Biochemist: What catches the eye on this target, a YjbQ family protein from Methanosalsum natronophilum, is an arginine in a short basic stretch, arginine-lysine-arginine, near the start of the chain. The binder is a nanobody. Here are both sequences, each numbered sequentially along its chain.

Target: MKILTRKRTDIIDITSRVNSQIQKSDLNDGICVIYSKHTTNSLVINENEKKLLSDISKLLAKLIPDGKDYLHDSIDNNAAAHLKSTLLNNSLAVPFKNKELELGRWQSLFLFEFDGPRERNLLVSLVKCDNFY

Starting nanobody: QVQLVESGGGLVQAGGSLRLSCTASGRTSNIDAMAWFRQAPGKEREFLATVNLKNNRKYYMDSVKGRFTISRDKGKNTVYLQMDSLKPEDTAVYYCTAELIYEVGNEYWGQGTQVTVSS

Predicted structure:
Amino acid sequence: MKILTRKRTDIIDITSRVNSQIQKSDLNDGICVIYSKHTTNSLVINENEKKLLSDISKLLAKLIPDGKDYLHDSIDNNAAAHLKSTLLNNSLAVPFKNKELELGRWQSLFLFEFDGPRERNLLVSLVKCDNFY
Amino acid sequence: QVQLVESGGGLVQAGGSLRLSCTASGRTSNIDAMAWFRQAPGKEREFLATVNLKNNRKYYMDSVKGRFTISRDKGKNTVYLQMDSLKPEDTAVYYCTAELIYEVGNEYWGQGTQVTVSS
Repeated sequence: MKILTRKRTDIIDITSRVNSQIQKSDLNDGICVIYSKHTTNSLVINENEKKLLSDISKLLAKLIPDGKDYLHDSIDNNAAAHLKSTLLNNSLAVPFKNKELELGRWQSLFLFEFDGPRERNLLVSLVKCDNFY
Repeated sequence: QVQLVESGGGLVQAGGSLRLSCTASGRTSNIDAMAWFRQAPGKEREFLATVNLKNNRKYYMDSVKGRFTISRDKGKNTVYLQMDSLKPEDTAVYYCTAELIYEVGNEYWGQGTQVTVSS
């Protein structure tokens, strides 16, 4: 699954695109695993509300500012992006039933971009599961 | 707090070139990226190209890659779209956008400039 990011730092709702992969599959029920093949982005579940997402973006910038004498910046000048990626998730595992993600009312799936603009590659793997309790 | 003004649109023959300009004013220090979109009559808006003002990375849609070039003036809040080898299907209103650091889902749009490519 390919996602274009246009900003250096961004938050992109990928829920609909993941649901589309499930809809195209032969499975009705299972576990959806979303995996980022990158080290400068992350995957997060939260509420899709613009002010909250902006607050999250500001928090991450406060915790891990650019240009704080990181050793990696002498190599690629993107150490803050790698550090943010390390603090957050590189994969998500979400159950699905009847070809839909089992998300709570306020849950959306997000790609957090820390080093854009880029084309990002996410793997969506569906694992059959017949036992949901 | 960010205003965008496009210029450089007009009528051009197929195979010709145009250079669009977009100047940002207001609180421009918070701009993370500037981009170009277009909208042909009866079509949805189409993303074309972006440049990030903090790291200078650029991205182009395949439909314009190799024909269009996005650039900026160093130290200024002006971006350009150089359009070469223009085709009649490039006829559209071209919009400049600005996206701010930390403001998710918020972007500013210019009023647009008309580009018409005659055969």

The arginine I mean is the target's R8, with R6 and K7 just before it. How solid is what we know here?

Structural biologist: Every structure and every binding outcome we discuss comes from computation; nothing has been measured at the bench. Whether any of these nanobodies really binds is unknown.

Biochemist: Then take the first candidate, N52→S in the binder's CDR2. What does it do?

Structural biologist: The predicted effect is strongly positive, so S52 is carried forward. The starting design has no reliable modelled pose, so N52 has no contacts to compare. With S52 a pose appears, and the serine lightly touches the target's R8, G116 and P117. Serine is smaller than asparagine, which may suit a tight spot, but such light contacts don't explain so large a gain.

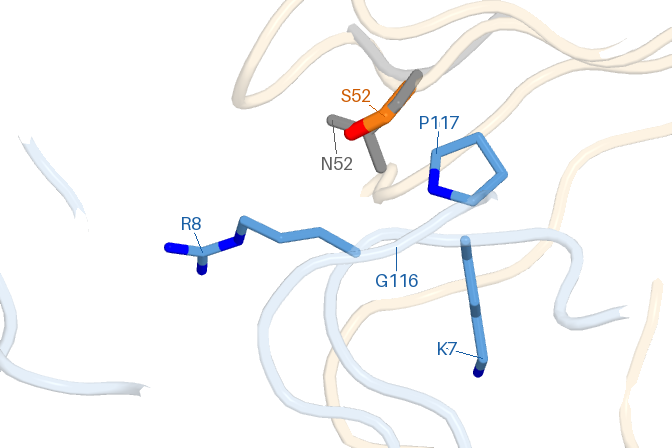
Close-up of N52→S, with the old side chain gray, the new one orange, and the target's K7, R8, G116 and P117 blue. Only one of the repeated predictions is pictured each time, with dashes for its possible hydrogen bonds; a bond that most other predictions lack is treated as absent in the text.

Biochemist: Next is T50→D, also in CDR2. An acid facing a basic stretch?

Structural biologist: It is a much poorer predicted binder, and T50 stays. In the best design so far, T50's side chain hydrogen-bonds to the backbone of the target's R6 and rests against R6 and P117. With D50 the model finds no trustworthy pose. Opposite charge near R6 might have been expected to help, and the contacts don't show why it doesn't.

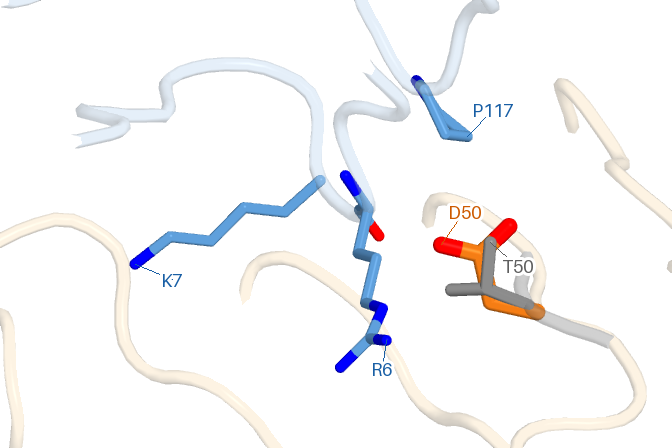
Close-up of T50→D, laid onto the earlier design's pose, with the target's R6, K7 and P117.

Biochemist: What about K54→G/Y102→I, one mutation in CDR2 and one in CDR3?

Structural biologist: The modelled interface deteriorates badly, and neither mutation is kept. Before, K54 lies against the target's R8, while Y102 sits on S57, K58 and A61 and its backbone hydrogen-bonds to S54. Afterwards the pose can't be trusted. Glycine removes a side chain and isoleucine removes an aromatic ring; either loss could matter, and the pair can't be separated.

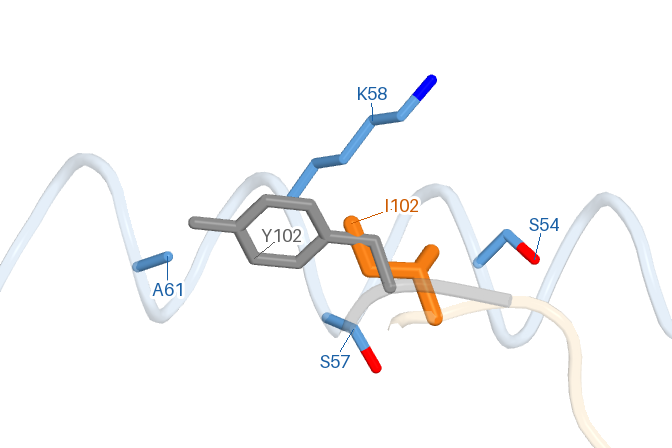
Close-up of Y102→I, with the target's S54, S57, K58 and A61.

Biochemist: And T50→L/S52→Y, two larger side chains in CDR2?

Structural biologist: A far poorer predicted binder, so T50 and S52 remain. T50 holds the backbone of the target's R6, and S52 only grazes R8, G116 and P117. The double mutant has no dependable pose. Leucine's side chain can't hydrogen-bond, and tyrosine is much bulkier than serine, so both are plausible culprits.

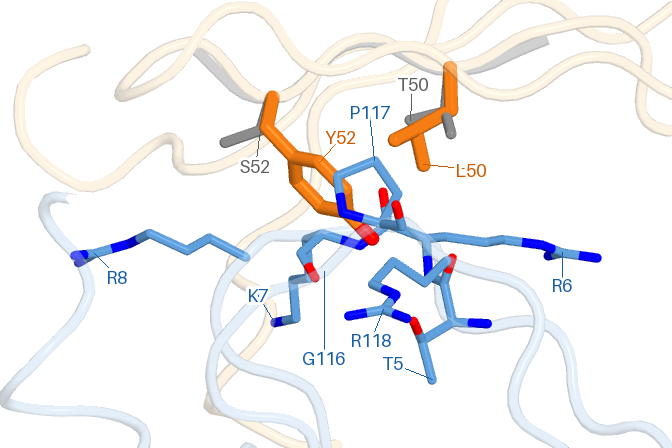
Close-up of T50→L/S52→Y, laid onto the earlier design's pose, with the target's T5, R6, K7, R8, G116, P117 and R118.

Biochemist: Suppose position 52 changes alone, S52→I.

Structural biologist: The predicted effect is strongly negative, and S52 stays. This time the loss belongs to one mutation: the light touches on the target's R8, G116 and P117 give way to a model without a credible pose. Isoleucine is larger than serine and nonpolar, and either property may be unwelcome here.

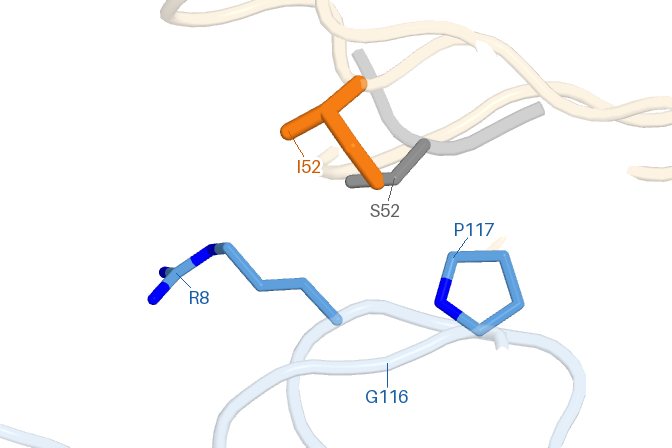
Close-up of S52→I, with the target's R8, G116 and P117.

Biochemist: N55→D is a subtle swap in CDR2, similar in size but negatively charged. How does it fare?

Structural biologist: Much worse in the predictions, so N55 is retained. N55 leans on the target's R8, and its side chain hydrogen-bonds to the backbone of G116. D55 leaves no reliable pose. An acid might seem welcome beside R8, but the target's D115 is next to G116 in the chain, so repulsion is one possible reason.

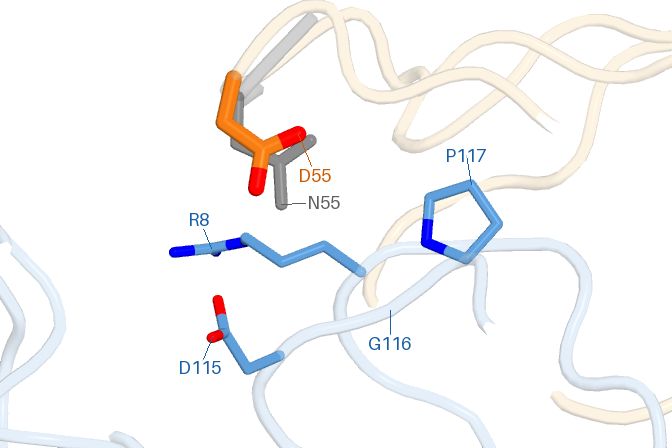
Close-up of N55→D, laid onto the earlier design's pose, with the target's R8, D115, G116 and P117.

Biochemist: Now L53→W/R57→N, again in CDR2.

Structural biologist: The modelled interface deteriorates severely, and both original residues stay. L53 has no lasting contact with the target. R57 does more: it forms a salt bridge with D115, hydrogen-bonds to that residue's backbone, and lies against G116, P117 and R118, despite sharing R118's positive charge. The variant's pose is unreliable. Losing R57's charge or adding a bulky tryptophan could be responsible; this pair can't say which.

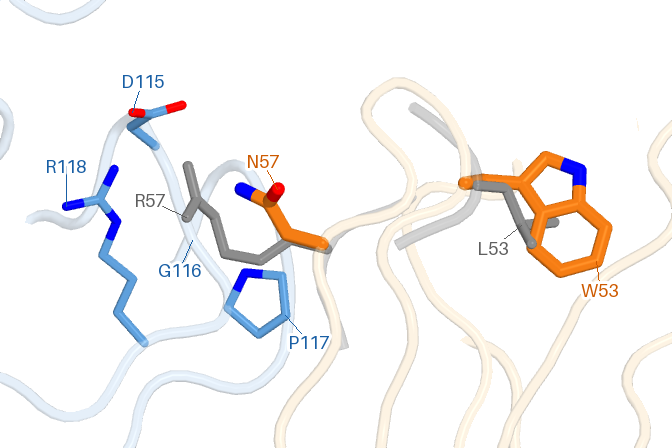
Close-up of L53→W/R57→N, with the target's D115, G116, P117 and R118.

Biochemist: What does A33→S do in CDR1?

Structural biologist: It is a far poorer predicted binder, and A33 stays. Yet the pose survives, and residue 33 still rests on the target's K7. Elsewhere, D32 gains a salt bridge with R8, while R57 loses its contact with G116 and G105 loses its backbone hydrogen bond to K50. Those shifts are too mixed to explain so large a drop.

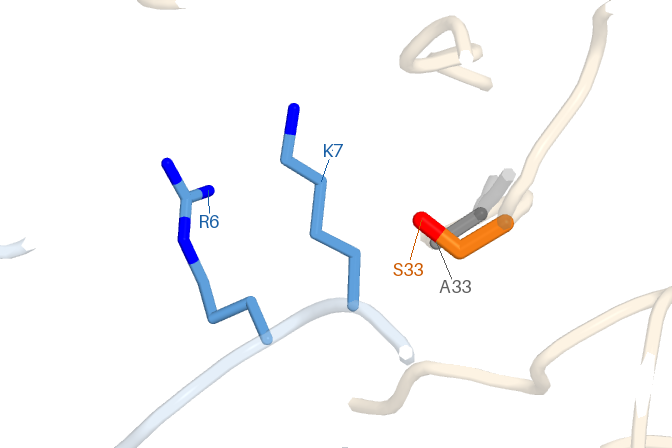
Close-up of A33→S, with the target's R6 and K7.

Biochemist: Its neighbor, then: D32→S.

Structural biologist: The predicted effect is strongly negative, so D32 remains. D32 sits against the target's K7 and R8, and its side chain hydrogen-bonds to the backbones of R8 and T9 and to T9's side chain. With S32 no trustworthy pose is left. Serine is shorter and uncharged, and losing an acid beside two basic residues is probably part of the cost.

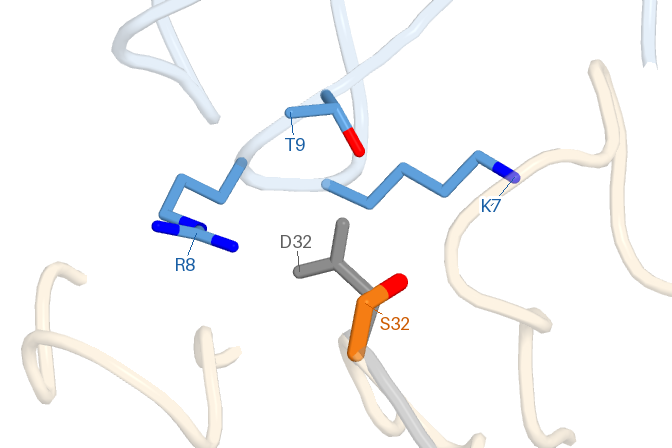
Close-up of D32→S, laid onto the earlier design's pose, with the target's K7, R8 and T9.

Biochemist: Consider Y59→V/V104→Y, which removes a tyrosine from CDR2 and adds one in CDR3.

Structural biologist: The modelled interface improves, and both mutations are carried forward. Y59 had touched the target's L4 and E119, with a hydrogen bond to E119; V59 drops that bond and touches L4, P117 and R118. V104 had met only I11 and L53, plus a backbone hydrogen bond to S54. Y104 covers K7, D10, I11, L53, S54 and S57, and hydrogen-bonds to S57. The larger aromatic ring may well drive the gain, though the pair doesn't prove it.

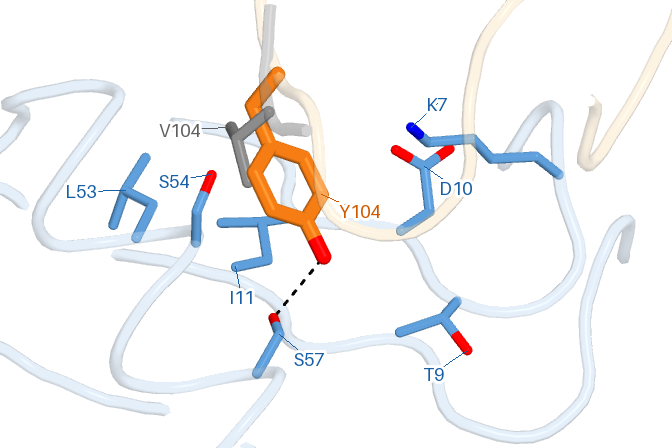
Close-up of V104→Y, with the target's K7, T9, D10, I11, L53, S54 and S57.

Biochemist: From there, V59→Y/I101→E puts the tyrosine back in CDR2 and an acid into CDR3.

Structural biologist: It is a better predicted binder again, and becomes the best design so far. Y59 regains the hydrogen bond to the target's E119 and still touches L4 and P117. I101 had merely brushed R8, whereas E101 forms a salt bridge with it, at the price of sitting near the like-charged D66. Opposite charges meeting at R8 offer a sensible reason, but the credit is shared with Y59.

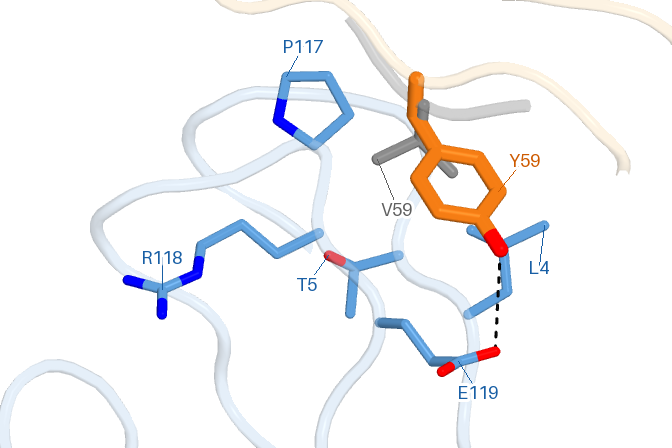
Close-up of V59→Y, with the target's L4, T5, P117, R118 and E119.

Biochemist: Both positions change once more in Y59→D/E101→D.

Structural biologist: Much poorer in the predictions, so Y59 and E101 stay. D101 keeps the salt bridge with the target's R8 and adds a hydrogen bond to T9. D59, however, loses the contacts with L4 and P117, touching R118 and hydrogen-bonding to the backbone of E119. The lost aromatic bulk, and a negative charge placed near E119, make position 59 the likelier suspect, though not a proven one.

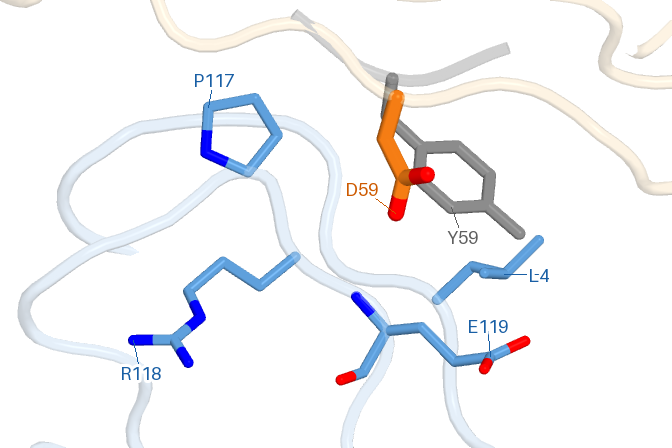
Close-up of Y59→D, with the target's L4, P117, R118 and E119.

Biochemist: D32→E keeps the charge and only lengthens the side chain. Is that tolerated?

Structural biologist: No, the predicted effect is strongly negative, and D32 stays. E32 still touches the target's K7 and hydrogen-bonds to the backbone of T9, but the contacts with R8 are gone. L100 also loses its backbone hydrogen bond to K7. The extra length seems to disturb a close fit, so charge alone isn't enough.

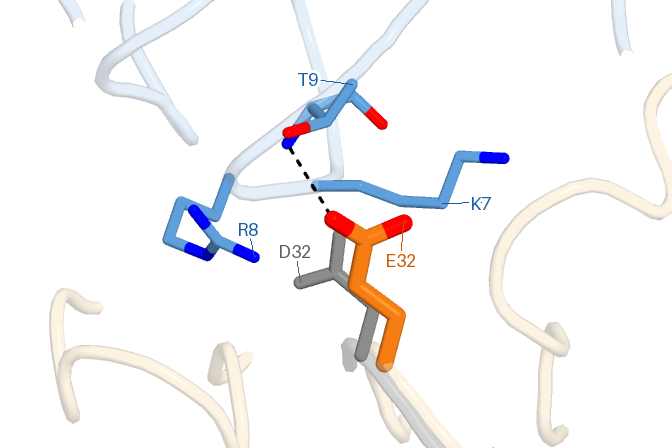
Close-up of D32→E, with the target's K7, R8 and T9.

Biochemist: How about A33→L/E99→D, a bigger residue in CDR1 and a shorter acid in CDR3?

Structural biologist: The modelled interface collapses, and A33 and E99 are kept. Both rest on the target's K7 in the best design so far, and the variant has no dependable pose. Leucine's bulk may be too much beside K7, but the shortened acid could contribute.

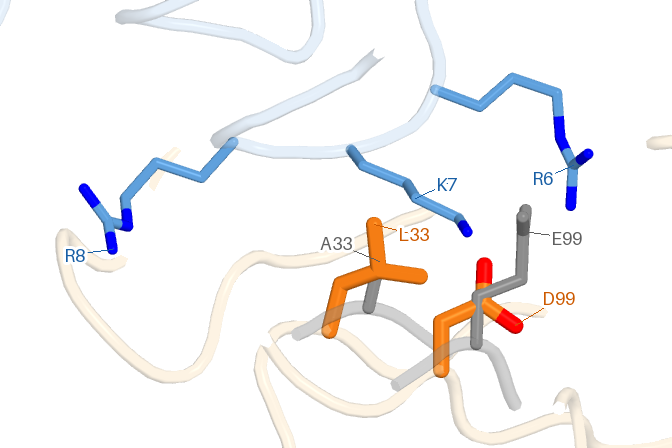
Close-up of A33→L/E99→D, with the target's R6, K7 and R8.

Biochemist: Then R57→K/N106→R, which keeps a positive charge in CDR2 and adds one in CDR3.

Structural biologist: The predicted effect is essentially neutral, so the best design so far is unchanged. K57 keeps the salt bridge with the target's D115 but loses R57's other contacts. N106 had only skimmed K50, and R106 finds no stable partner. Keeping the charge opposite D115 may be what preserves the balance.

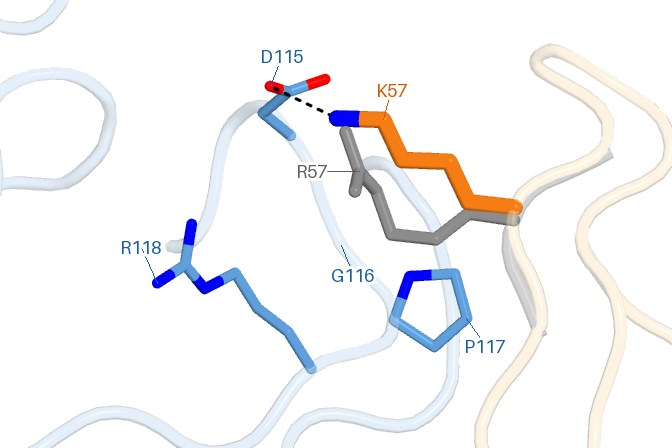
Close-up of R57→K, with the target's D115, G116, P117 and R118.

Biochemist: And R57→N/Y102→F, which removes a charge and a hydroxyl?

Structural biologist: Again there is no real predicted change, and the original pair stays. N57 gives up the salt bridge but still hydrogen-bonds to the backbone of the target's D115 and touches P117. F102 keeps its backbone hydrogen bond to S54 and its place on S57, K58 and A61, losing only T9. The retained aromatic ring probably helps, and the salt bridge at 57 looks less than essential.

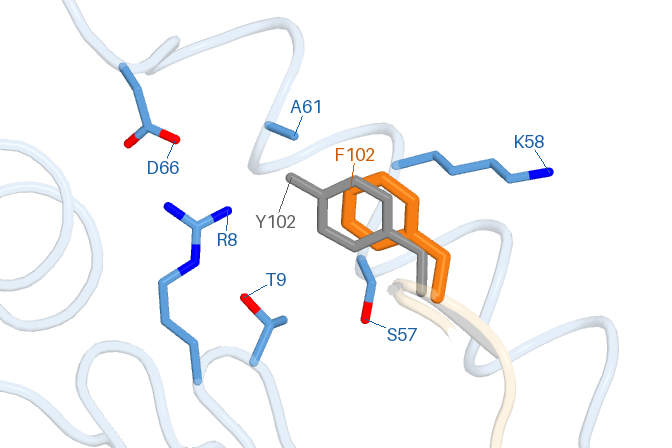
Close-up of Y102→F, with the target's R8, T9, S57, K58, A61 and D66.

Biochemist: What happens with A33→I/R57→S?

Structural biologist: It is a far poorer predicted binder, and neither mutation is adopted. A33's contact with the target's K7 and R57's cluster around D115 are replaced by a model with no reliable pose. Isoleucine's bulk next to K7 is a reasonable suspect, but serine also removes R57's charge and reach, so the cause stays open.

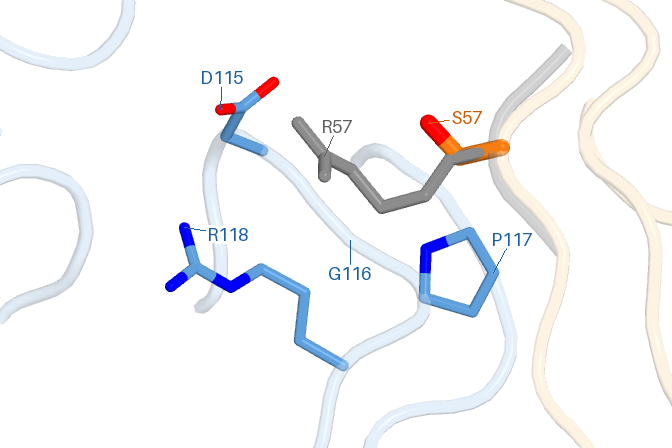
Close-up of R57→S, laid onto the earlier design's pose, with the target's D115, G116, P117 and R118.

Biochemist: So which design comes out on top overall?

Structural biologist: The one carrying S52, E101 and Y104, with Y59 as in the starting nanobody. It is a far better predicted binder than the start, and its modelled interface is confident.

Final nanobody: QVQLVESGGGLVQAGGSLRLSCTASGRTSNIDAMAWFRQAPGKEREFLATVSLKNNRKYYMDSVKGRFTISRDKGKNTVYLQMDSLKPEDTAVYYCTAELEYEYGNEYWGQGTQVTVSS

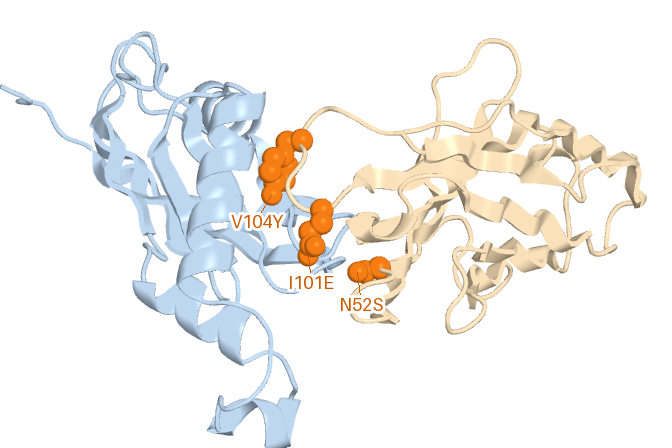
The whole final complex, with the target pale blue, the binder pale orange, and the side chains that differ from the start shown as orange spheres.

Biochemist: What, then, does this target want from a binder?

Structural biologist: The predictions favor a snug, polar CDR2 and an acidic, aromatic CDR3. At 52, keep a small serine; isoleucine alone is heavily penalized. At 50, keep threonine, which holds the backbone of the target's R6, and at 55 keep asparagine, which holds that of G116. An acid fails at either position, so basic neighbors don't make every negative charge welcome.

In CDR1, position 32 wants aspartate specifically, since both serine and the longer glutamate fail. Position 33 wants alanine: serine fails alone, and larger residues fail in company.

In CDR3, an acid at 101 can pair with R8, and a tyrosine at 104 can spread across K7, I11 and S57, though each arrived with a partner mutation. Position 102 seems to need an aromatic ring more than a hydroxyl. Tyrosine looks best at 59, with aspartate a doubtful choice. Position 57 is more forgiving: lysine and asparagine are both tolerated in the later design, so arginine's salt bridge with D115 looks useful rather than indispensable.